User: What surface does this nanobody cover on its target, the large ribosomal subunit protein uL23 from the Microgenomates group?

Target: MNIGDVIIAPVITEKSMKDAGRGRYTFKVANGANKPLIKQAIESKFKVKVLKIMVSLIKGKTERRGIKREEFVKTAWKKATVQLAKDQKIALFDVGGQEEKK

Starting nanobody: QVQLVESGGGVVQAGGSLRLSCAASGSLDDLYIVAWYRQAPGNVRRLVAAIQFAFGLTNYEDSVRGRFTISRDNAENTVSLQMNSLKPEDTAIYYCNVKGAVIRGGKEYNSWGQGTQVTVSS

Folding the sequences together gives this model.
Amino acid sequence: MNIGDVIIAPVITEKSMKDAGRGRYTFKVANGANKPLIKQAIESKFKVKVLKIMVSLIKGKTERRGIKREEFVKTAWKKATVQLAKDQKIALFDVGGQEEKK
Amino acid sequence: QVQLVESGGGVVQAGGSLRLSCAASGSLDDLYIVAWYRQAPGNVRRLVAAIQFAFGLTNYEDSVRGRFTISRDNAENTVSLQMNSLKPEDTAIYYCNVKGAVIRGGKEYNSWGQGTQVTVSS
Repeated sequence: MNIGDVIIAPVITEKSMKDAGRGRYTFKVANGANKPLIKQAIESKFKVKVLKIMVSLIKGKTERRGIKREEFVKTAWKKATVQLAKDQKIALFDVGGQEEKK
Repeated sequence: QVQLVESGGGVVQAGGSLRLSCAASGSLDDLYIVAWYRQAPGNVRRLVAAIQFAFGLTNYEDSVRGRFTISRDNAENTVSLQMNSLKPEDTAIYYCNVKGAVIRGGKEYNSWGQGTQVTVSS
């Protein structure tokens, strides 16, 4: 797996934004990526030091299709939450709402 | 340091449109966030719209949502703000801003243009 394909997108929710204020950052990552690869990819992409990493498999919401309401599970996706060194922050999670004095 | 030059400001009647452009002197890093801010007389500078290059996500102030569109032109190394359905309250100096998405040791990469005046008459 190419290291550039590991990190798919940031996860932006009320919870992940609160976590970002505490130095924890959550990303959607490739399903085939393990903790060491995800850590390496984040450190390489953002040039940061990852102190802790948690990885979870998020199962898709069950949906029913058709008249018979047959069960259908959406594609699972993998979530990684990383904690960075205290002097490092990723600002992708707090875009907007800032006032700038000039 | 990336230098920014805004263009496209001017005087327009209410209901009209303007397109602001922000040209960068150097390559815009995929870890940059480019934003438009505006400052009306006597007020603080406020965010209007932002685009983060890493994932292409955009954000807008509520009062401009649906009327303004921020976009990146990779080939032209520019970021534009299309402003439609302009109102007198949109009158302000509009500034282009580039920030780094990663902050290290408390240091933030941050660069501002000189601003371009937008005036919307009734």

Reply: It covers a largely hydrophobic patch where the target's helical Lys45 and Phe46 meet Ile7 to Pro10, Phe27 and Leu92, along with the stretch from Asp87 to Glu100. The binder's CDR2 lies on the patch, CDR3 pairs with the backbone of that stretch, and the framework meets its far end. Numbering is sequential along each chain, with no antibody scheme.

All structures and binding effects here come from computation, not experiment. Each mutant is made from and compared with the reference, the best design so far.

User: What happens with Val102 to Leu and Arg104 to Phe in the binder's CDR3?

Reply: Val102 rests on target Phe46, while Arg104 lies against target Lys47 and hydrogen-bonds to the backbone of both. The mutant is predicted to weaken binding greatly, and no reliable pose emerges. Crowding or poor shape may be responsible, though neither edit can be singled out.

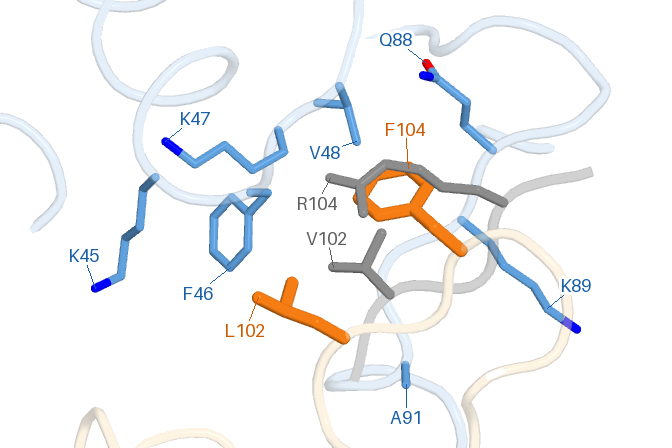
Val102 to Leu and Arg104 to Phe near target Phe46 and Lys47, with old side chains gray, new ones orange and target residues blue. Each close-up shows one of several predicted models, with close polar atoms joined by dashes; the discussion ignores those that don't recur across predictions.

User: And Asn59 to Gln with Val102 to Asn?

Reply: Asn59, in CDR2, hydrogen-bonds to the backbone of target Val95, and Val102 touches target Phe46. This pair is predicted to weaken binding, leaving the pose uncertain. Gln may overreach the hydrogen bond, and polar Asn is probably a poor neighbor for an aromatic ring.

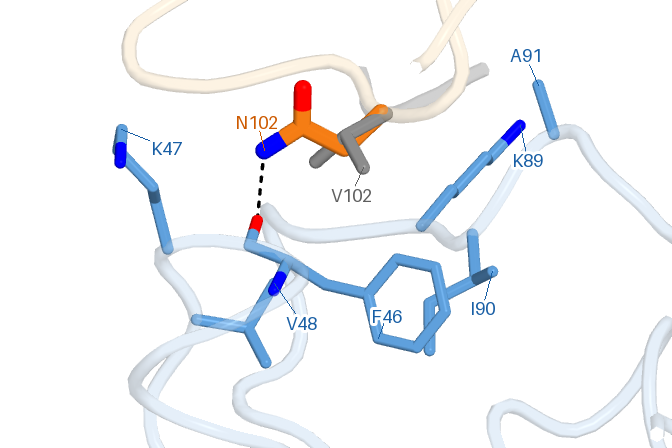
Val102 to Asn beside target Phe46 and Val48.

User: How about Ala50 to Ser and Leu57 to Pro, both in CDR2?

Reply: Ala50 grazes target Val95, and Leu57 sits on target Pro10. Binding is predicted to weaken sharply, with no dependable placement. Proline could distort the loop, while Ser brings a hydroxyl toward a nonpolar side chain.

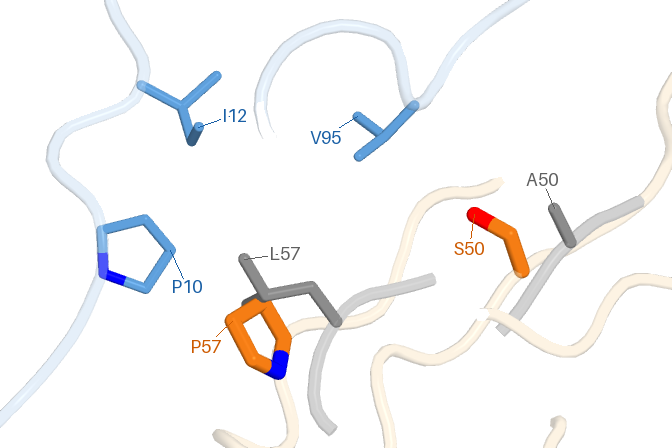
Ala50 to Ser and Leu57 to Pro with target Pro10, Ile12 and Val95.

User: What about Ala101 to Gln with Gly105 to Pro?

Reply: These CDR3 residues form backbone hydrogen bonds with the target, Ala101 with Ala91 and Gly105 with Asp87. Ala101 also touches target Leu92. The edits are predicted to weaken binding, and the new contacts are unresolved. Proline lacks a backbone NH and restricts the chain, so it may disrupt the pairing; Gln may be too polar for its surroundings.

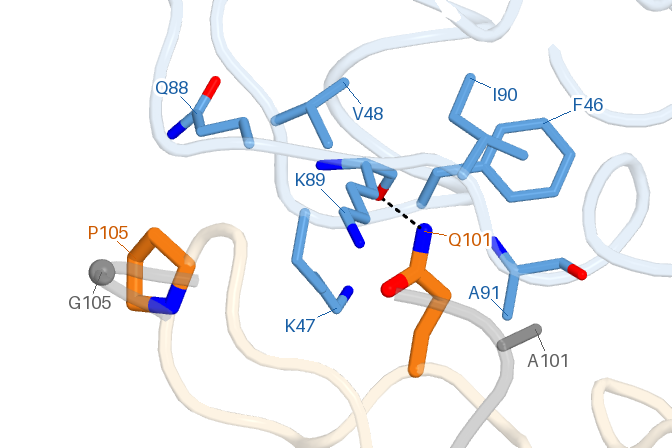
Ala101 to Gln and Gly105 to Pro near target Phe46, Gln88 and Ala91.

User: Suppose the edits are Val102 to Ser and Gly105 to Ala.

Reply: Val102 covers part of target Phe46, and Gly105 pairs with target Asp87. The prediction is weaker binding, without a settled pose. Ser gives up nonpolar surface, and even a methyl group might hinder a backbone shape that glycine adopts easily.

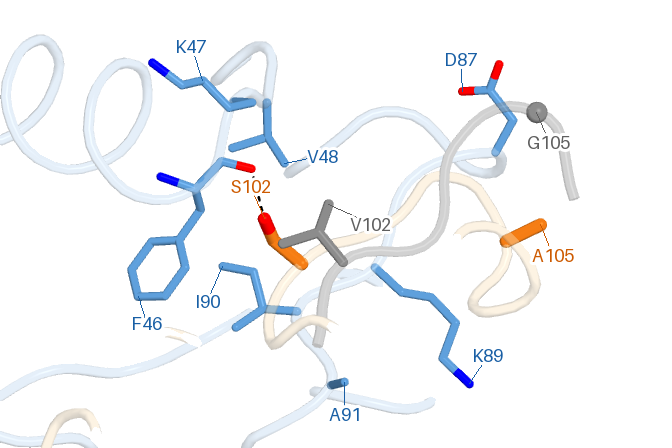
Val102 to Ser and Gly105 to Ala near target Phe46 and Asp87.

User: What do Ile33 to Trp and Ile103 to Val do?

Reply: Ile33, in CDR1, contacts target Leu92 and Val95; Ile103, in CDR3, bonds backbone to backbone with target Lys89. Predicted binding is essentially unchanged, so the reference stays. Trp33 keeps the Val95 contact but loses Leu92. Val103 keeps the hydrogen bond, plausibly because it depends little on side-chain length.

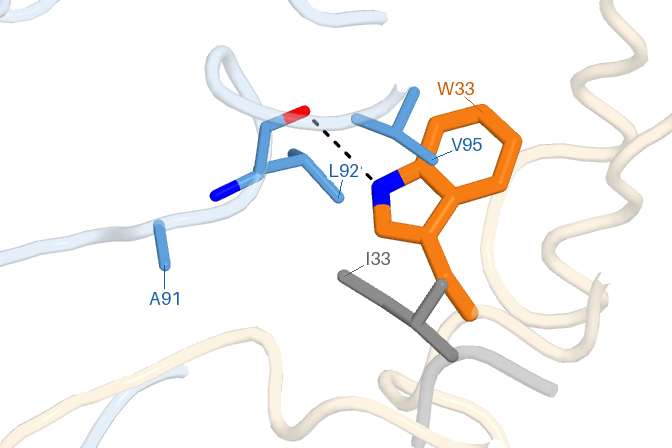
Ile33 to Trp with target Ala91, Leu92 and Val95.

User: And Ala54 to Arg with Phe55 to Tyr?

Reply: In CDR2, Ala54 touches target Leu92, and Phe55 nestles among target Ile7, Ile8, Ala9, Pro10, Phe27, Lys45, Phe46 and Leu92. This mutant is predicted to weaken binding severely and has no trustworthy pose. Both edits bring polar groups to a greasy site, where shedding water is probably costly.

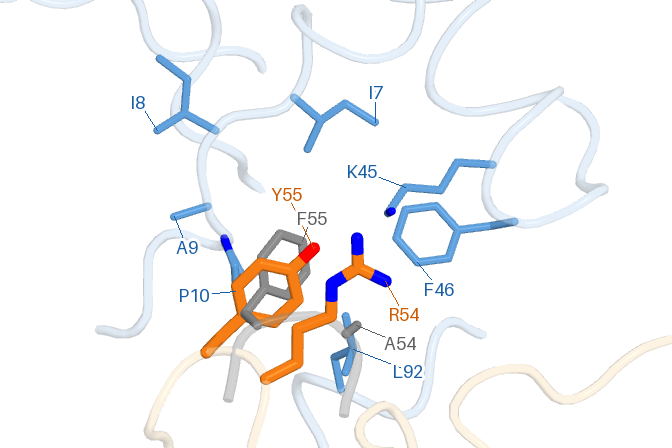
Ala54 to Arg and Phe55 to Tyr among target Ile7, Pro10, Phe46 and Leu92.

User: How does Phe55 to Leu fare with Asn59 to Gly?

Reply: Phe55 occupies that hydrophobic pocket, and Asn59 bonds to the backbone of target Val95. A large weakening of binding is predicted, with the pose in doubt. Leu may underfill the pocket despite being nonpolar, and Gly has no side chain to make the hydrogen bond.

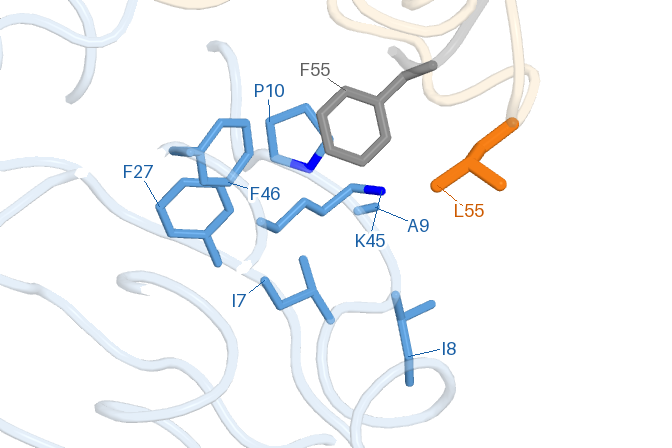
Phe55 to Leu among target Ile7, Pro10, Phe27 and Phe46.

User: What about Val102 to Ala and Ile103 to Val?

Reply: Val102 leans on target Phe46, and Ile103 pairs with target Lys89. Together the edits are predicted to weaken binding greatly, and no clear arrangement forms. Since Val103 appears in the neutral mutant with Trp33, lost packing at position 102 is the likelier cause.

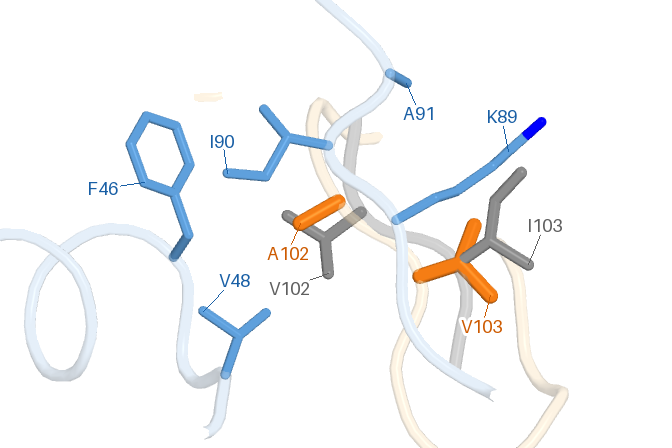
Val102 to Ala and Ile103 to Val near target Phe46 and Lys89.

User: And Ala101 to Val with Val102 to Phe?

Reply: Ala101 meets target Ala91 and Leu92, and Val102 meets target Phe46. Binding is predicted to weaken markedly, with no reliable contacts to inspect. Phe may be too large for position 102, and Val, which branches next to the backbone, may fit position 101 poorly.

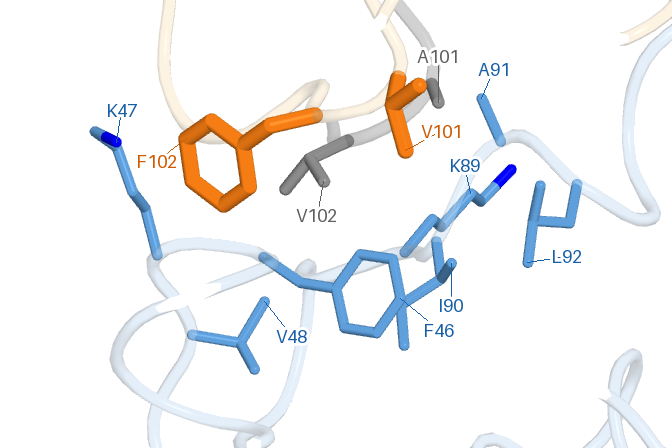
Ala101 to Val and Val102 to Phe near target Phe46, Ala91 and Leu92.

User: What comes of Leu31 to Asn and Lys99 to Thr?

Reply: Leu31, in CDR1, lies against target Phe46; Lys99, in CDR3, forms a salt bridge with target Glu100. The mutant is predicted to weaken binding. The nanobody shifts, Asn31 only brushes Phe46, Thr99 has no lasting contact, and binder Ala101 leaves target Leu92. A new salt bridge from binder Asp30 to target Lys45 apparently fails to make up for these losses.

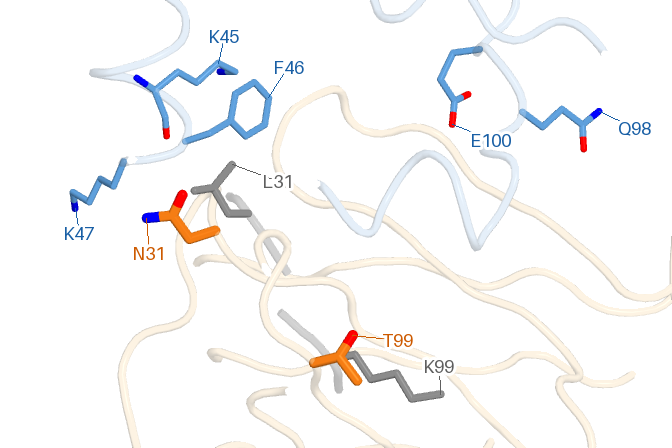
Leu31 to Asn and Lys99 to Thr with target Lys45, Phe46 and Glu100.

User: How about Ala101 to Arg with Ile103 to Val?

Reply: These positions pair with the backbone of target Ala91 and Lys89, respectively, and Ala101 also touches target Leu92. Much weaker binding is predicted, with no convincing pose. Val103 is tolerated in another mutant, so suspicion falls on placing a long, charged Arg beside nonpolar residues.

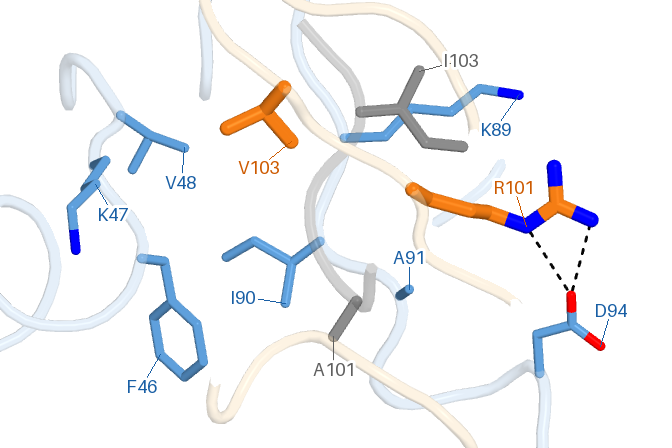
Ala101 to Arg and Ile103 to Val near target Phe46, Lys89 and Ala91.

User: And Asn59 to Leu with Gly105 to Val?

Reply: Asn59 and Gly105 hydrogen-bond to the target backbone at Val95 and Asp87, respectively. These edits are predicted to weaken binding, and the placement is uncertain. Leu cannot replace the amide's hydrogen bond, and Val may strain the CDR3 loop.

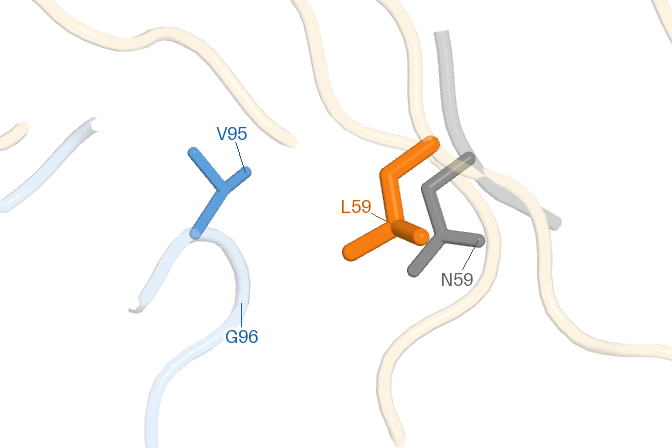
Asn59 to Leu beside target Val95 and Gly96.

User: What about Ile33 to Tyr and Gly105 to Arg?

Reply: Ile33 touches target Leu92 and Val95, while Gly105 pairs with target Asp87. The mutant is predicted to weaken binding substantially and finds no firm pose. The larger Trp is tolerated at position 33, so bulk there seems an unlikely explanation. Losing glycine is more suspect, even with an acidic residue nearby for Arg.

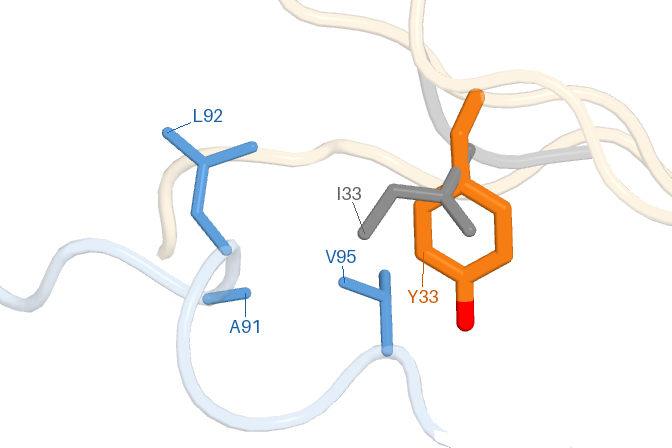
Ile33 to Tyr with target Ala91, Leu92 and Val95.

User: Suppose Val102 to Gln comes with Gly105 to Tyr.

Reply: Val102 contacts target Phe46, and Gly105 bonds to target Asp87. Binding is predicted to weaken greatly, with no dependable pose. The result fits a need for compact nonpolar packing at 102 and a flexible backbone at 105, but does not separate the two.

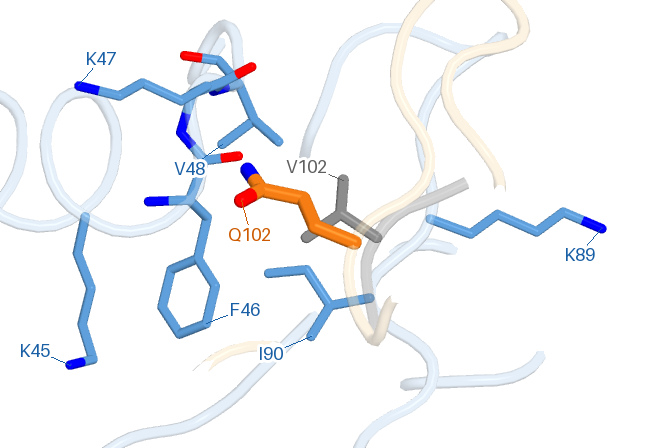
Val102 to Gln near target Phe46 and Val48, with the mutant overlaid on the reference's pose.

User: What do Gln52 to Tyr and Arg104 to Trp do?

Reply: Gln52, in CDR2, rests on target Leu92; Arg104 touches target Lys47 and bonds to the backbone there and at Phe46. The pair is predicted to weaken binding, and its contacts remain unclear. Either large ring might be hard to accommodate.

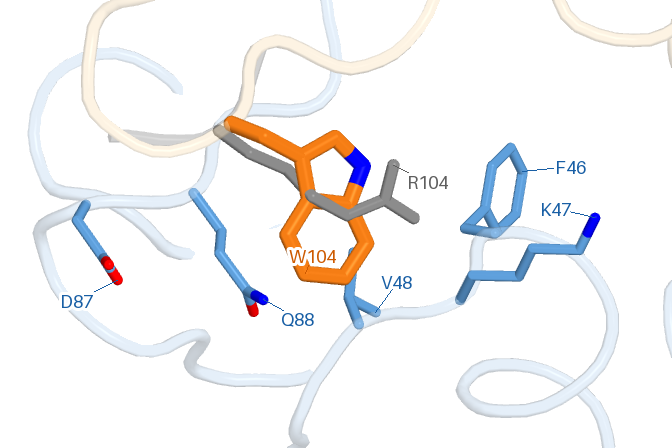
Arg104 to Trp near target Phe46, Lys47 and Asp87.

User: And Gln52 to Ile with Phe55 to Thr?

Reply: Gln52 touches target Leu92, at the edge of the pocket holding Phe55. The prediction is far weaker binding, without a credible pose. Small, polar Thr probably leaves much of the pocket empty, although Ile52 could contribute too.

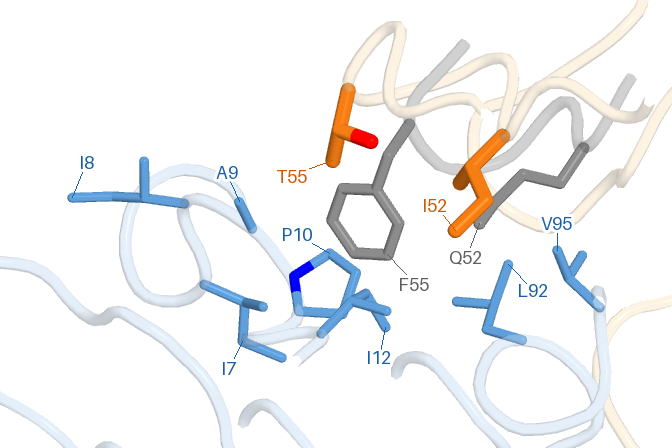
Gln52 to Ile and Phe55 to Thr with target Ile7, Pro10, Leu92 and Val95.

User: How about Arg104 to Ile and Glu108 to Arg?

Reply: Arg104 lies against target Lys47 and bonds to the backbone of Phe46 and Lys47; Glu108, also in CDR3, has no persistent target contact. This mutant is predicted to strengthen binding and becomes the reference, carrying both edits forward. Ile104 lightly touches target Lys47, Asp87 and Gln88, and Arg108 just reaches target Ala91.

Such faint contacts do not explain the gain, though they show that Arg104's hydrogen bonds are dispensable here. Moving positive charge away from target Lys47 and toward the acidic tail may help, and Ile may fit where Phe and Trp do not.

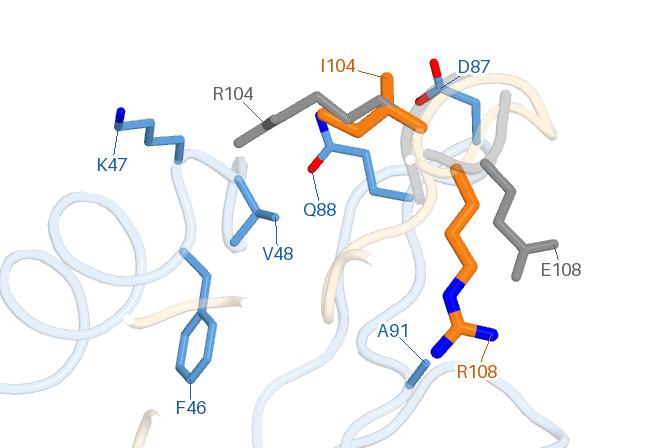
Arg104 to Ile and Glu108 to Arg near target Lys47, Asp87, Gln88 and Ala91.

User: What happens with Ile33 to Asn and Ala101 to Leu?

Reply: In the new reference, Ile33 touches target Leu92, as does Ala101, which also pairs with target Ala91. The edits are predicted to strengthen binding, and both are kept. Asn33 hydrogen-bonds to the backbone of target Asp94. Leu101 retains the Ala91 bond and nestles against target Phe46, Ile90 and Ala91.

Nearby, binder Gln52 trades packing on target Leu92 for a hydrogen bond to its backbone, Leu57 moves from target Pro10 to Val95, and Ala50 settles against Val95. Leu may offer nonpolar reach that Val lacks, without the polarity of Gln or Arg, but the credit cannot be divided between Leu101 and Asn33.

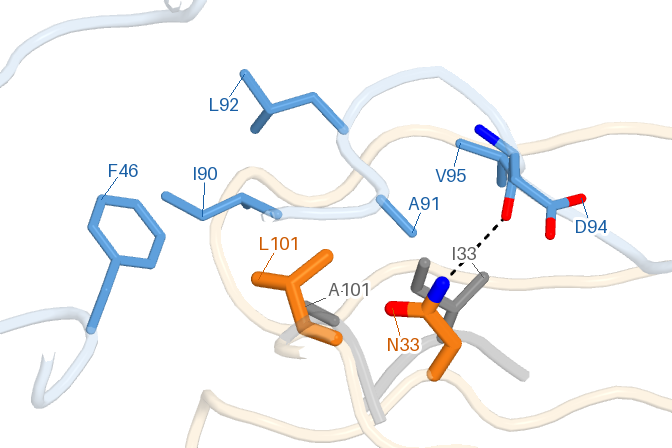
Ile33 to Asn and Ala101 to Leu with target Phe46, Ile90, Ala91 and Asp94.

User: Which design is best overall?

Reply: The one combining Ile33 to Asn, Ala101 to Leu, Arg104 to Ile and Glu108 to Arg. It is predicted to bind far more strongly than the start, with a confidently modelled interface. Here binder Ile104 rests on target Gln88, and binder Arg108 and Arg46 form salt bridges with target Asp94 and Glu99, respectively.

Final nanobody: QVQLVESGGGVVQAGGSLRLSCAASGSLDDLYNVAWYRQAPGNVRRLVAAIQFAFGLTNYEDSVRGRFTISRDNAENTVSLQMNSLKPEDTAIYYCNVKGLVIIGGKRYNSWGQGTQVTVSS

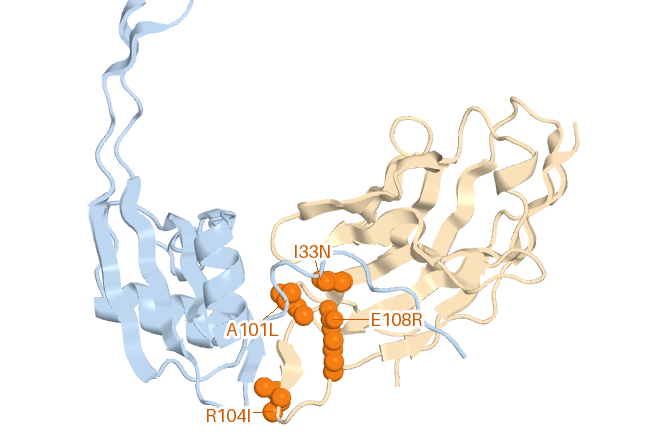
The whole final complex, with the target pale blue, the binder pale orange and side chains that differ from the start as orange spheres.

User: So what does this target want from a binder?

Reply: The predictions favor Phe at binder position 55, filling the pocket around target Pro10, Phe27 and Phe46, with nonpolar Leu31, Leu101 and Val102 also gathered on Phe46. They favor CDR3 backbone pairing from positions 101, 103 and 105 to target Ala91, Lys89 and Asp87, with Ile or Val at 103 and Gly at 105.

Along target Leu92 to Val95, they favor binder amides at 33, 52 and 59 that bond to the backbone, and nonpolar Ala50 and Leu57 against Val95. Ile at 104 and Arg at 108, facing target Asp94, are favored together.

They disfavor replacing Phe55, Val102, Asn59 or Gly105, and placing polar or charged side chains at 101, aromatic rings at 104 or proline at 57. Because every edit comes with a partner, these preferences for single positions remain inferences.